Interviewer: A lone phenylalanine sits among arginines and glutamates at this site on 1,4-dihydroxy-2-naphthoyl-CoA hydrolase, from an unclassified bacterium. The binder is an antibody Fv.

The target sequence is: MTGRPLPWTGPFQDLLGYAGRVEADGAVVLELDVGERHVNQYGVAHGGITLTLLDAAGGLAALVAADAPERVATISMATNFVRGVMPGRVRAVGRVEHMGGTVAHTRMELFDAGGRLLAEAQGAYRLFRRRDAGDGGSPAP

The starting design is: VH: QVQLQQSGTELVMPGASVKMSCKASGYSFKNSVVHWVKQRPGQGLEWIGSIIVKYGLTSHNEKFKGKATLTVDESSSTAYMQLSSLTSEDSAVYFCSRVDTTGDDEEYWGQGTSVTVSS VL: DIVLTQSPAILSVSPGERVSFSCRASQNVNIRLHWYQQRTNESPRLIIKYANTLASGIPSRFSGSGSGTDFTLSINSVESEDIADYYCQQIFTSSFTFGGGTKLELK

This is the structural model for those sequences.
């Protein structure tokens, strides 16, 4: 059984064209068909596409794993770009490695259609629960 | 060097199931994608599906959804494919192949498992 | 699914001749196309990756070209060890497909 669909996260998702789901074990999978609108003059996806997919996968993984969350915000993300991202289908996977009371620590990886690693990242995300609604922070990706 | 050793020849009855294995030699199995390919006698290659080992994340050829189930056991560095509800159309050689997700783009192939479905 | 059409079904050549294999995709697959060699009773072997990149350990007489929908595999001087079936494969979508194959034989 494929995972359940993730809710719509805003017009930036629509602009880029990615969609996502949550797997039974809590991993978040985002998919994007990399096409002409995502590439630079050399036909390779802009590094920002890679960063967006990884950040969204990490933030959504934190959101899904948190108990009764309102939203999450990115604190930090460290990314290694392993291979160029050519046109075609890609999949980003995000998973919580450590869940704290207010901060989730995540790992994210981006794969091409053949499953080869394109990029990897570690992230930290601030959790805002109903009790925490008054705290400031960056919006969830 | 990475090697893929597939399980031996299977002679099975129609309607049964068979589970074949593809054992990798190497400590980077978790950073692998394993693909499964069908080849009927005298015919071409047909992709069945793949599994990203680290996440158990599968993709299937639509024709094989419900027919083939892909799993992995990281502790034994082994990928499995189970074929269900066997018919004569399932008689073929089944190959596994492996790509290391973090290394070179090299592919390693198993020797194939022959399955014959007979009455 | 993306259909890959290989032509011709059989290529008959003399040793030392140049030969070309054709693969046409039903949709644009960019450069996400691989070529495989399969000798009789052997497993497939990757020879060209991403349309034009020679795989490790493959002789330089092999080359690949093309993008989008039309792809070519070439052997600039056929040797007897090149007798095999050749398949193209697209890896553009998560539902991979192979072409029907082209058999290379010696006259």
């Amino acid at each position: 059984m494929t995972g359940r669909p993730l809710p719509w996260t805003g017009p930036f998702q629509d602009l880029l064209g990615y969609a996502g789901r949550v797997e039974a074990d809590g991993a978040v999978v985002l998919e994007l068909d990399v096409g002409e609108r995502h590439v630079n003059q050399y036909g390779v996806a802009h590094g920002g596409i890679t960063l967006t997919l990884l950040d969204a996968a990490g933030g959504l993984a934190a959101l899904v794993a948190a108990d009764a969350p309102e939203r999450v915000a990115t604190i930090s993300m460290a990314t290694n770009f392993v291979r160029g991202v050519m046109p075609g289908r890609v999949r980003a996977v995000g998973r919580v490695e450590h869940m704290g009371g207010t901060v989730a620590h995540t790992r994210m990886e981006l794969f091409d259609a053949g499953g080869r690693l394109l990029a990897e990242a570690q992230g930290a995300y601030r959790l805002f629960r109903r009790r925490d609604a008054g705290d400031g922070g960056s919006p969830a990706p | 060097q990475v090697q893929l050793q597939q399980s031996g020849t299977e002679l099975v009855m129609p309607g049964a199931s068979v589970k074949m294995s593809c054992k990798a030699s190497g400590y980077s199995f978790k950073n692998s994608v394993v693909h499964w390919v069908k080849q009927r006698p005298g015919q071409g290659l047909e992709w069945i599906g793949s599994i990203i080992v680290k996440y158990g994340l599968t993709s299937h050829n639509e024709k094989f959804k419900g027919k083939a189930t892909l799993t992995v056991d990281e502790s034994s560095s082994t990928a499995y494919m189970q074929l269900s509800s066997l018919t004569s159309e399932d008689s073929a050689v089944y190959f596994c192949s492996r790509v290391d997700t973090t290394g070179d783009d090299e592919e390693y192939w198993g020797q194939g498992t022959s399955v014959t479905v007979s009455s | 699914d993306i259909v890959l059409t290989q032509s011709p079904a059989i290529l008959s050549v003399s040793p030392g001749e140049r030969v070309s294999f054709s693969c046409r995709a039903s949709q644009n697959v960019n450069i996400r196309l691989h070529w495989y060699q399969q000798r009789t009773n052997e497993s497939p072997r990757l020879i060209i990756k991403y349309a034009n990149t020679l795989a490790s350990g493959i002789p330089s007489r092999f080359s690949g070209s093309g993008s989008g929908t039309d792809f070519t595999l070439s052997i600039n001087s056929v040797e007897s060890e090149d007798i095999a079936d050749y398949y193209c494969q697209q890896i553009f979508t998560s539902s991979f497909t192979f072409g029907g194959g082209t058999k290379l034989e010696l006259k």

How should we read what follows?

Designer: Every structure and binding effect here is computed, and none is measured. Numbering runs sequentially along each chain, without an antibody scheme. Binder residues carry VH or VL, and all others are the target's. Each variant is compared with the template, the best design so far.

Interviewer: What about VH Gly103Gln + VL Ser94Arg?

Designer: The glycine's backbone, in CDR-H3, hydrogen bonds to Arg83, and the serine, in CDR-L3, grazes Arg89. The pair is expected to hurt badly. No reliable binding pose emerges. The loop may need glycine's flexibility, or the new arginine may repel Arg89, but the effects can't be separated.

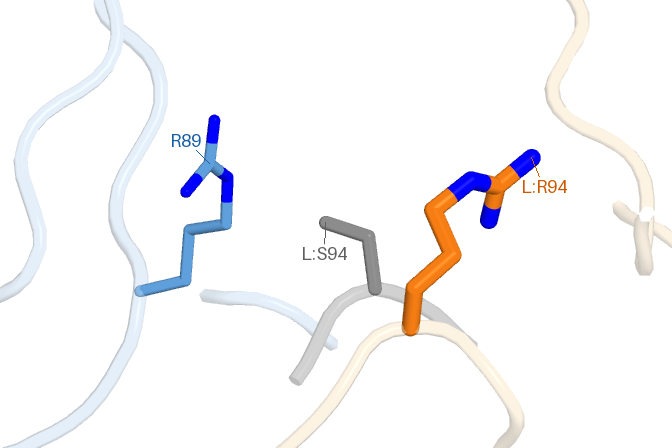
VL Ser94Arg overlaid on the template's pose near Arg89, with the old side chain gray, the new one orange and target residues blue. These views use one predicted model apiece and draw its polar contacts as dashes; some don't hold up in repeat predictions, and the text doesn't count them.

Interviewer: And VH Thr102Arg + VL Phe96Leu?

Designer: The threonine only brushes Arg83 and Leu117, while the phenylalanine rests against Ala113 and Gly114. This variant is expected to be a much stronger binder and becomes the template. VH Arg102 forms salt bridges with Glu109 and Glu120 and contacts Leu117. VL Leu96 keeps Ala113, and VH His35 now meets Gly114, hydrogen bonding to its backbone. Charge pairing and a better fit around that target loop may both contribute.

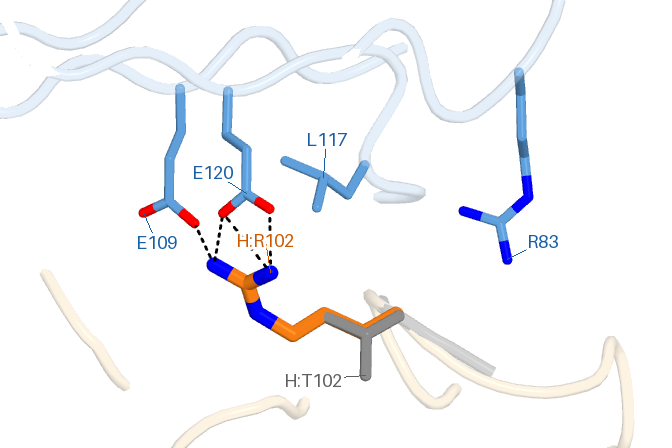
VH Thr102Arg with Arg83, Glu109, Leu117 and Glu120.

Interviewer: How does VH Tyr55Met + VL Phe92Leu fare?

Designer: The tyrosine, in CDR-H2, lies across Val93, Arg95, Glu109 and Phe111 and hydrogen bonds to Glu109. VL Phe92 covers Pro87 and Gly88, with a backbone bond to Arg89. Replacing both is expected to hurt greatly. Methionine gains a backbone bond to Arg95 but loses Glu109, leucine loses Pro87, and VH His35 lets go of Gly114. One or both rings probably supply a broad surface that the replacements lack.

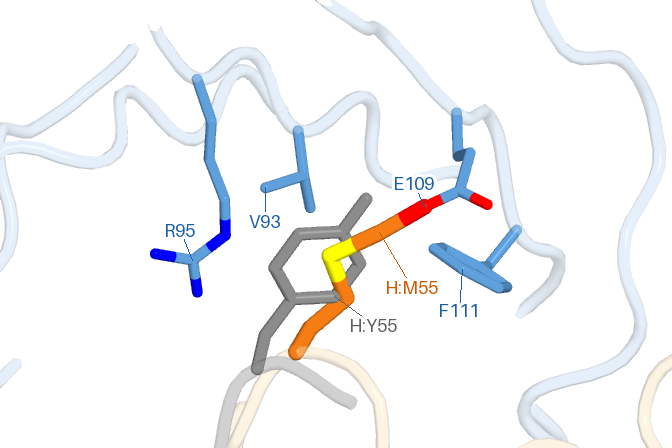
VH Tyr55Met with Val93, Arg95, Glu109 and Phe111.

Interviewer: What happens with VH Leu57Phe + VL Asn30Asp?

Designer: The leucine touches Val29 and Arg91, and the asparagine touches Pro87. The result is expected to be a far weaker binder. Phenylalanine keeps Val29 and trades Arg91 for Glu23, Ala27 and Val93, while aspartate stays on Pro87. These contacts don't explain the drop.

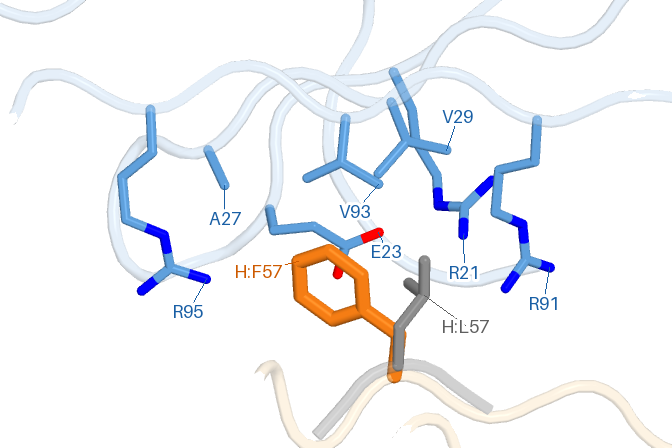
VH Leu57Phe with nearby Glu23, Ala27, Val29, Arg91 and Val93.

Interviewer: And VL Arg32Leu?

Designer: This CDR-L1 arginine lies against Met86, hydrogen bonds to the backbones of Met86 and Pro87, and pairs with Asp112. The substitution is expected to help, and it is carried forward. Leucine only skims Met86, Pro87 and Gly88, while the VH Thr58 backbone gains a bond to Arg91. Perhaps the arginine's bonds don't repay the cost of stripping water from its charge beside a nonpolar patch.

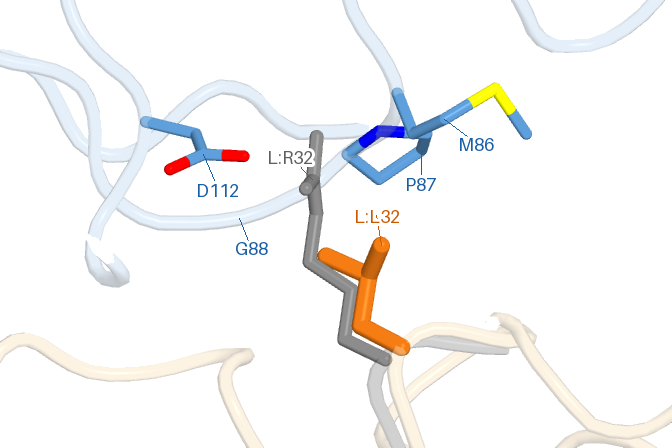
VL Arg32Leu with Met86, Pro87, Gly88 and Asp112.

Interviewer: What does VH Thr101Leu do?

Designer: The threonine contacts Phe111, and its backbone bonds to Arg83 and Leu117. Leucine is expected to hurt severely. It keeps Phe111 and Leu117, but both it and VH Gly103 lose their backbone bonds to Arg83. Those losses may just be a symptom of a longer side chain crowding CDR-H3.

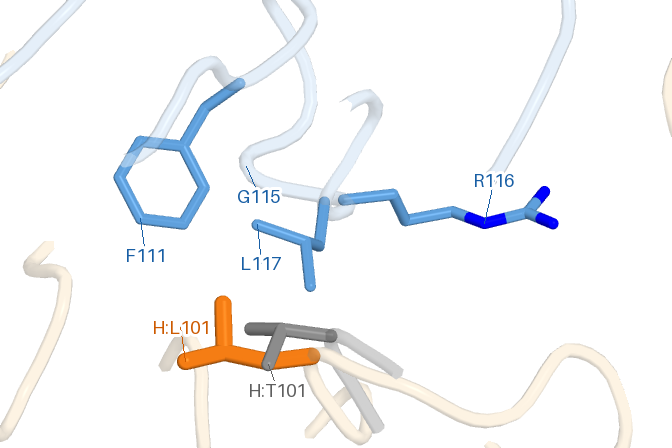
VH Thr101Leu with Phe111, Gly115, Arg116 and Leu117.

Interviewer: How about VH Val33Thr + VL Thr53Glu?

Designer: The valine sits against Gly115, and VL Thr53 has no lasting target contact. This variant is expected to be a stronger binder, so it is the new template. VH Thr33 keeps valine's shape and adds a hydrogen bond to the Gly115 backbone. VL Glu53 forms a salt bridge with Arg83, which now meets VL Tyr50 and gives up its bonds to the CDR-H3 backbone. Either new polar contact could account for the gain.

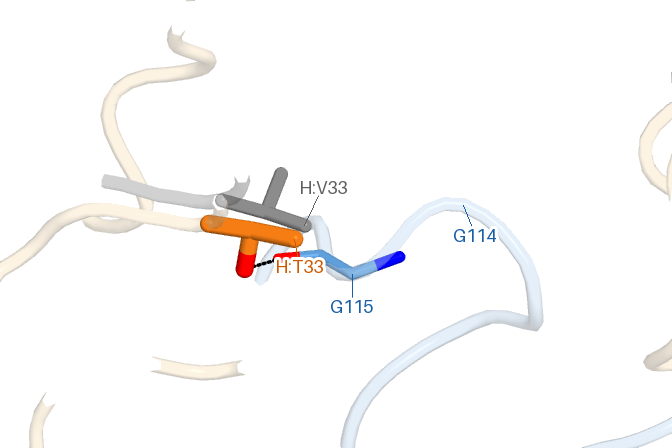
VH Val33Thr with Gly114 and Gly115.

Interviewer: And VH Ile52Leu?

Designer: The isoleucine leans on Phe111. The swap is expected to make little difference, and the template stays. Leucine also reaches Phe111, so either shape seems adequate, even though the bridge from VH Arg102 to Glu109 is lost.

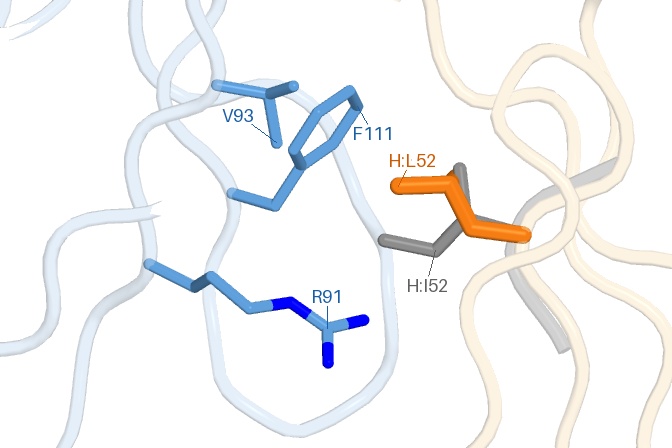
VH Ile52Leu with Arg91, Val93 and Phe111.

Interviewer: What about VH Val99Arg?

Designer: The valine lies against Arg116. This variant is expected to be a weaker binder. The new arginine finds no steady partner on the target, plausibly because it puts a long, positive side chain beside another.

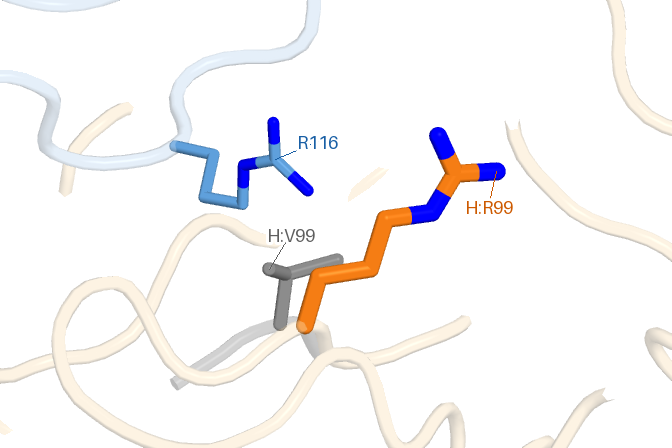
VH Val99Arg with Arg116.

Interviewer: What comes of VL Ile31Leu + VL Ile91Val?

Designer: These isoleucines touch Met86 and Gly114, respectively. Binding is expected to stay about the same, and neither substitution is kept. Both contacts survive, suggesting some latitude in nonpolar shape.

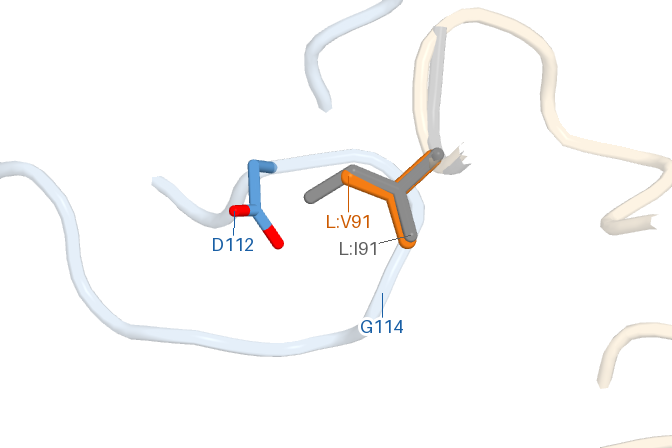
VL Ile91Val with Asp112 and Gly114.

Interviewer: And VL His34Asp + VL Tyr50Gln?

Designer: The histidine hydrogen bonds to Arg116. The tyrosine rests on Arg83 and Arg116 and bonds to Asp112. The pair is expected to be roughly neutral, leaving the template unchanged. Aspartate forms a salt bridge with Arg116, but glutamine makes no stable contact and VL Glu53 loses Arg83. The gain and losses may cancel.

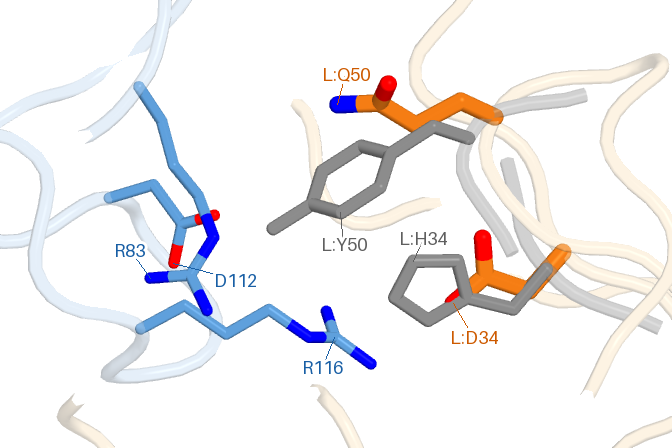
VL His34Asp + VL Tyr50Gln with Arg83, Asp112 and Arg116.

Interviewer: How does VH Thr101Val compare with the template?

Designer: In this template the threonine contacts Phe111. Valine is expected to neither help nor hurt appreciably, so threonine stays. Valine holds Phe111 and makes a backbone bond to Leu117, though VH Asp105 loses its salt bridges. Given the leucine result, a small, beta-branched shape seems to matter more here than the hydroxyl.

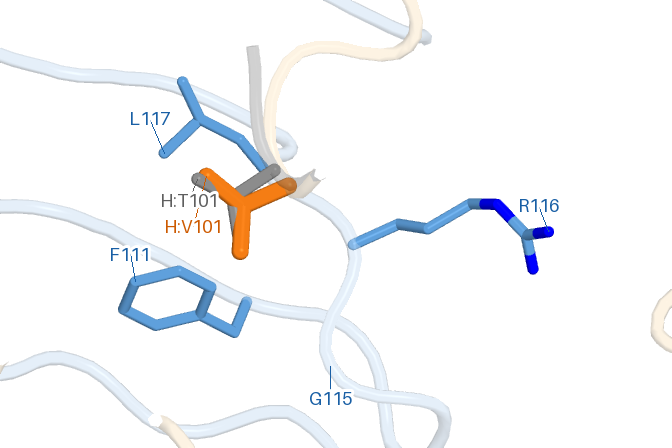
VH Thr101Val with Phe111, Gly115, Arg116 and Leu117.

Interviewer: What about VH Arg102Asp + VL Glu53Thr?

Designer: The arginine pairs with Glu109 and Glu120, and VL Glu53 with Arg83. Changing both is expected to hurt. Neither replacement holds a target contact, and aspartate is presumably unwelcome near the glutamates. That supports the value of these salt bridges without showing which matters most.

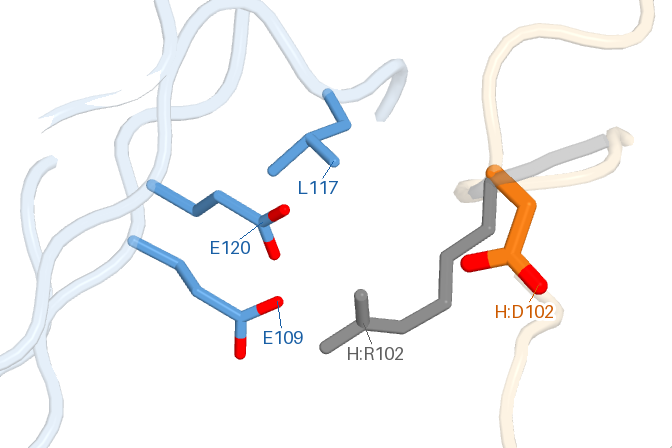
VH Arg102Asp with Glu109, Leu117 and Glu120.

Interviewer: And VH Leu57Ser + VL Leu96Asp?

Designer: VH Leu57 now covers Glu23, Val29 and Val93, and VL Leu96 touches Ala113. This is expected to be a much weaker binder. Its placement on the target is uncertain, so there are no new contacts to read. Lost nonpolar surface or a buried charge could be responsible.

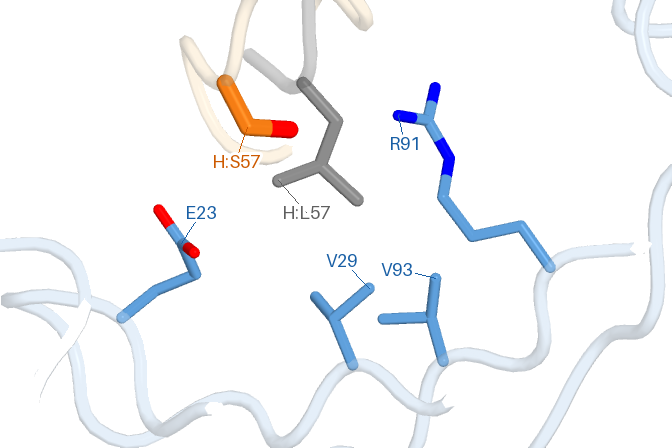
VH Leu57Ser overlaid on the template's pose, with Glu23, Val29, Arg91 and Val93.

Interviewer: What does VH His35Asp + VH Tyr55His do?

Designer: VH His35 touches Gly114 and bonds to its backbone, while the tyrosine spans Val93, Arg95, Glu109 and Phe111. The pair is expected to hurt heavily, and no dependable pose is predicted. Aspartate's side chain can't normally donate a hydrogen bond to a backbone carbonyl, and histidine has less reach than tyrosine. Either could matter.

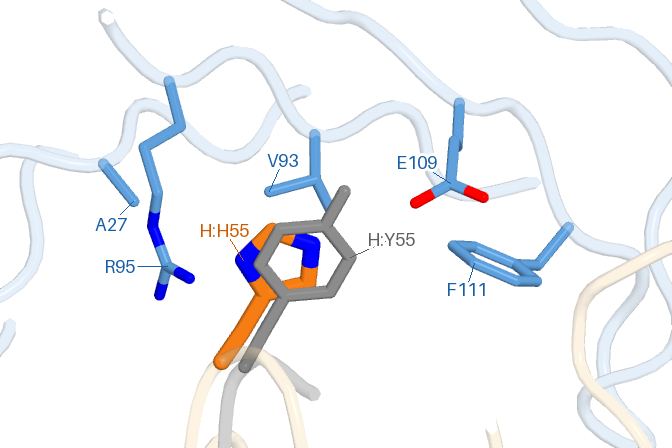
VH Tyr55His overlaid on the template's pose, with Ala27, Val93, Arg95, Glu109 and Phe111.

Interviewer: How about VL Leu96Arg?

Designer: The leucine's partner is Ala113. With arginine, the design is expected to be a far weaker binder. The side chain shifts to Gly114, and Arg116 loses both its salt bridge to VH Glu107 and its hydrogen bond to VL His34. A bulky, charged residue probably disturbs how this target loop sits between the chains.

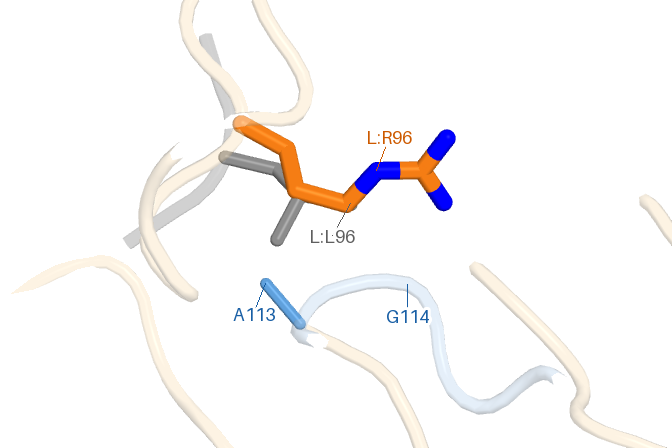
VL Leu96Arg with Ala113 and Gly114.

Interviewer: Which design comes out best overall?

Designer: The one with VH Val33Thr + VH Thr102Arg + VL Arg32Leu + VL Thr53Glu + VL Phe96Leu. It is expected to be a much stronger binder than the start, and its interface is predicted with confidence.

Its sequence is: VH: QVQLQQSGTELVMPGASVKMSCKASGYSFKNSTVHWVKQRPGQGLEWIGSIIVKYGLTSHNEKFKGKATLTVDESSSTAYMQLSSLTSEDSAVYFCSRVDTRGDDEEYWGQGTSVTVSS VL: DIVLTQSPAILSVSPGERVSFSCRASQNVNILLHWYQQRTNESPRLIIKYANELASGIPSRFSGSGSGTDFTLSINSVESEDIADYYCQQIFTSSLTFGGGTKLELK

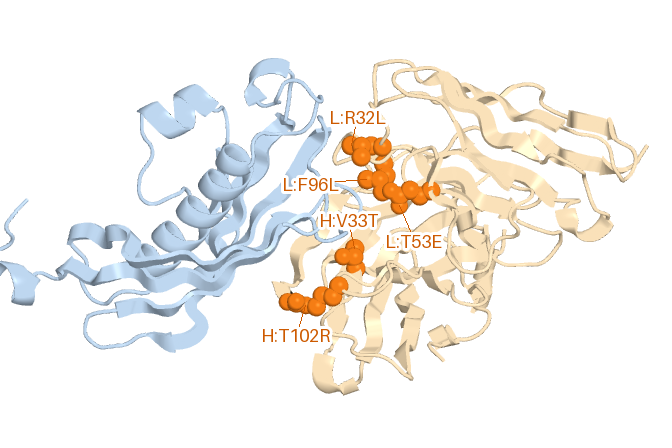
The whole final complex, with the target pale blue, the binder pale orange and side chains that differ from the start as orange spheres.

Interviewer: What does this target want from a binder?

Designer: The predictions favor a close, uncharged fit around the loop from Ala113 to Gly115, with leucine at VL 96 and backbone hydrogen bonds from VH Thr33 and VH His35. On the strands around Val93 and Phe111, they favor tyrosine at VH 55, leucine at VH 57, isoleucine or leucine at VH 52, and threonine or valine at VH 101. Near Met86 and Pro87, leucine is preferred to arginine at VL 32, with VL Phe92 retained.

They also favor complementary charges, with VH Arg102 facing Glu109 and Glu120, and VL Glu53 facing Arg83. Many of these preferences come from paired substitutions, so individual credit is uncertain, as is the case for keeping VH Gly103. The clearest things to avoid, each predicted to hurt on its own, are arginine at VL 96 or VH 99 and leucine at VH 101.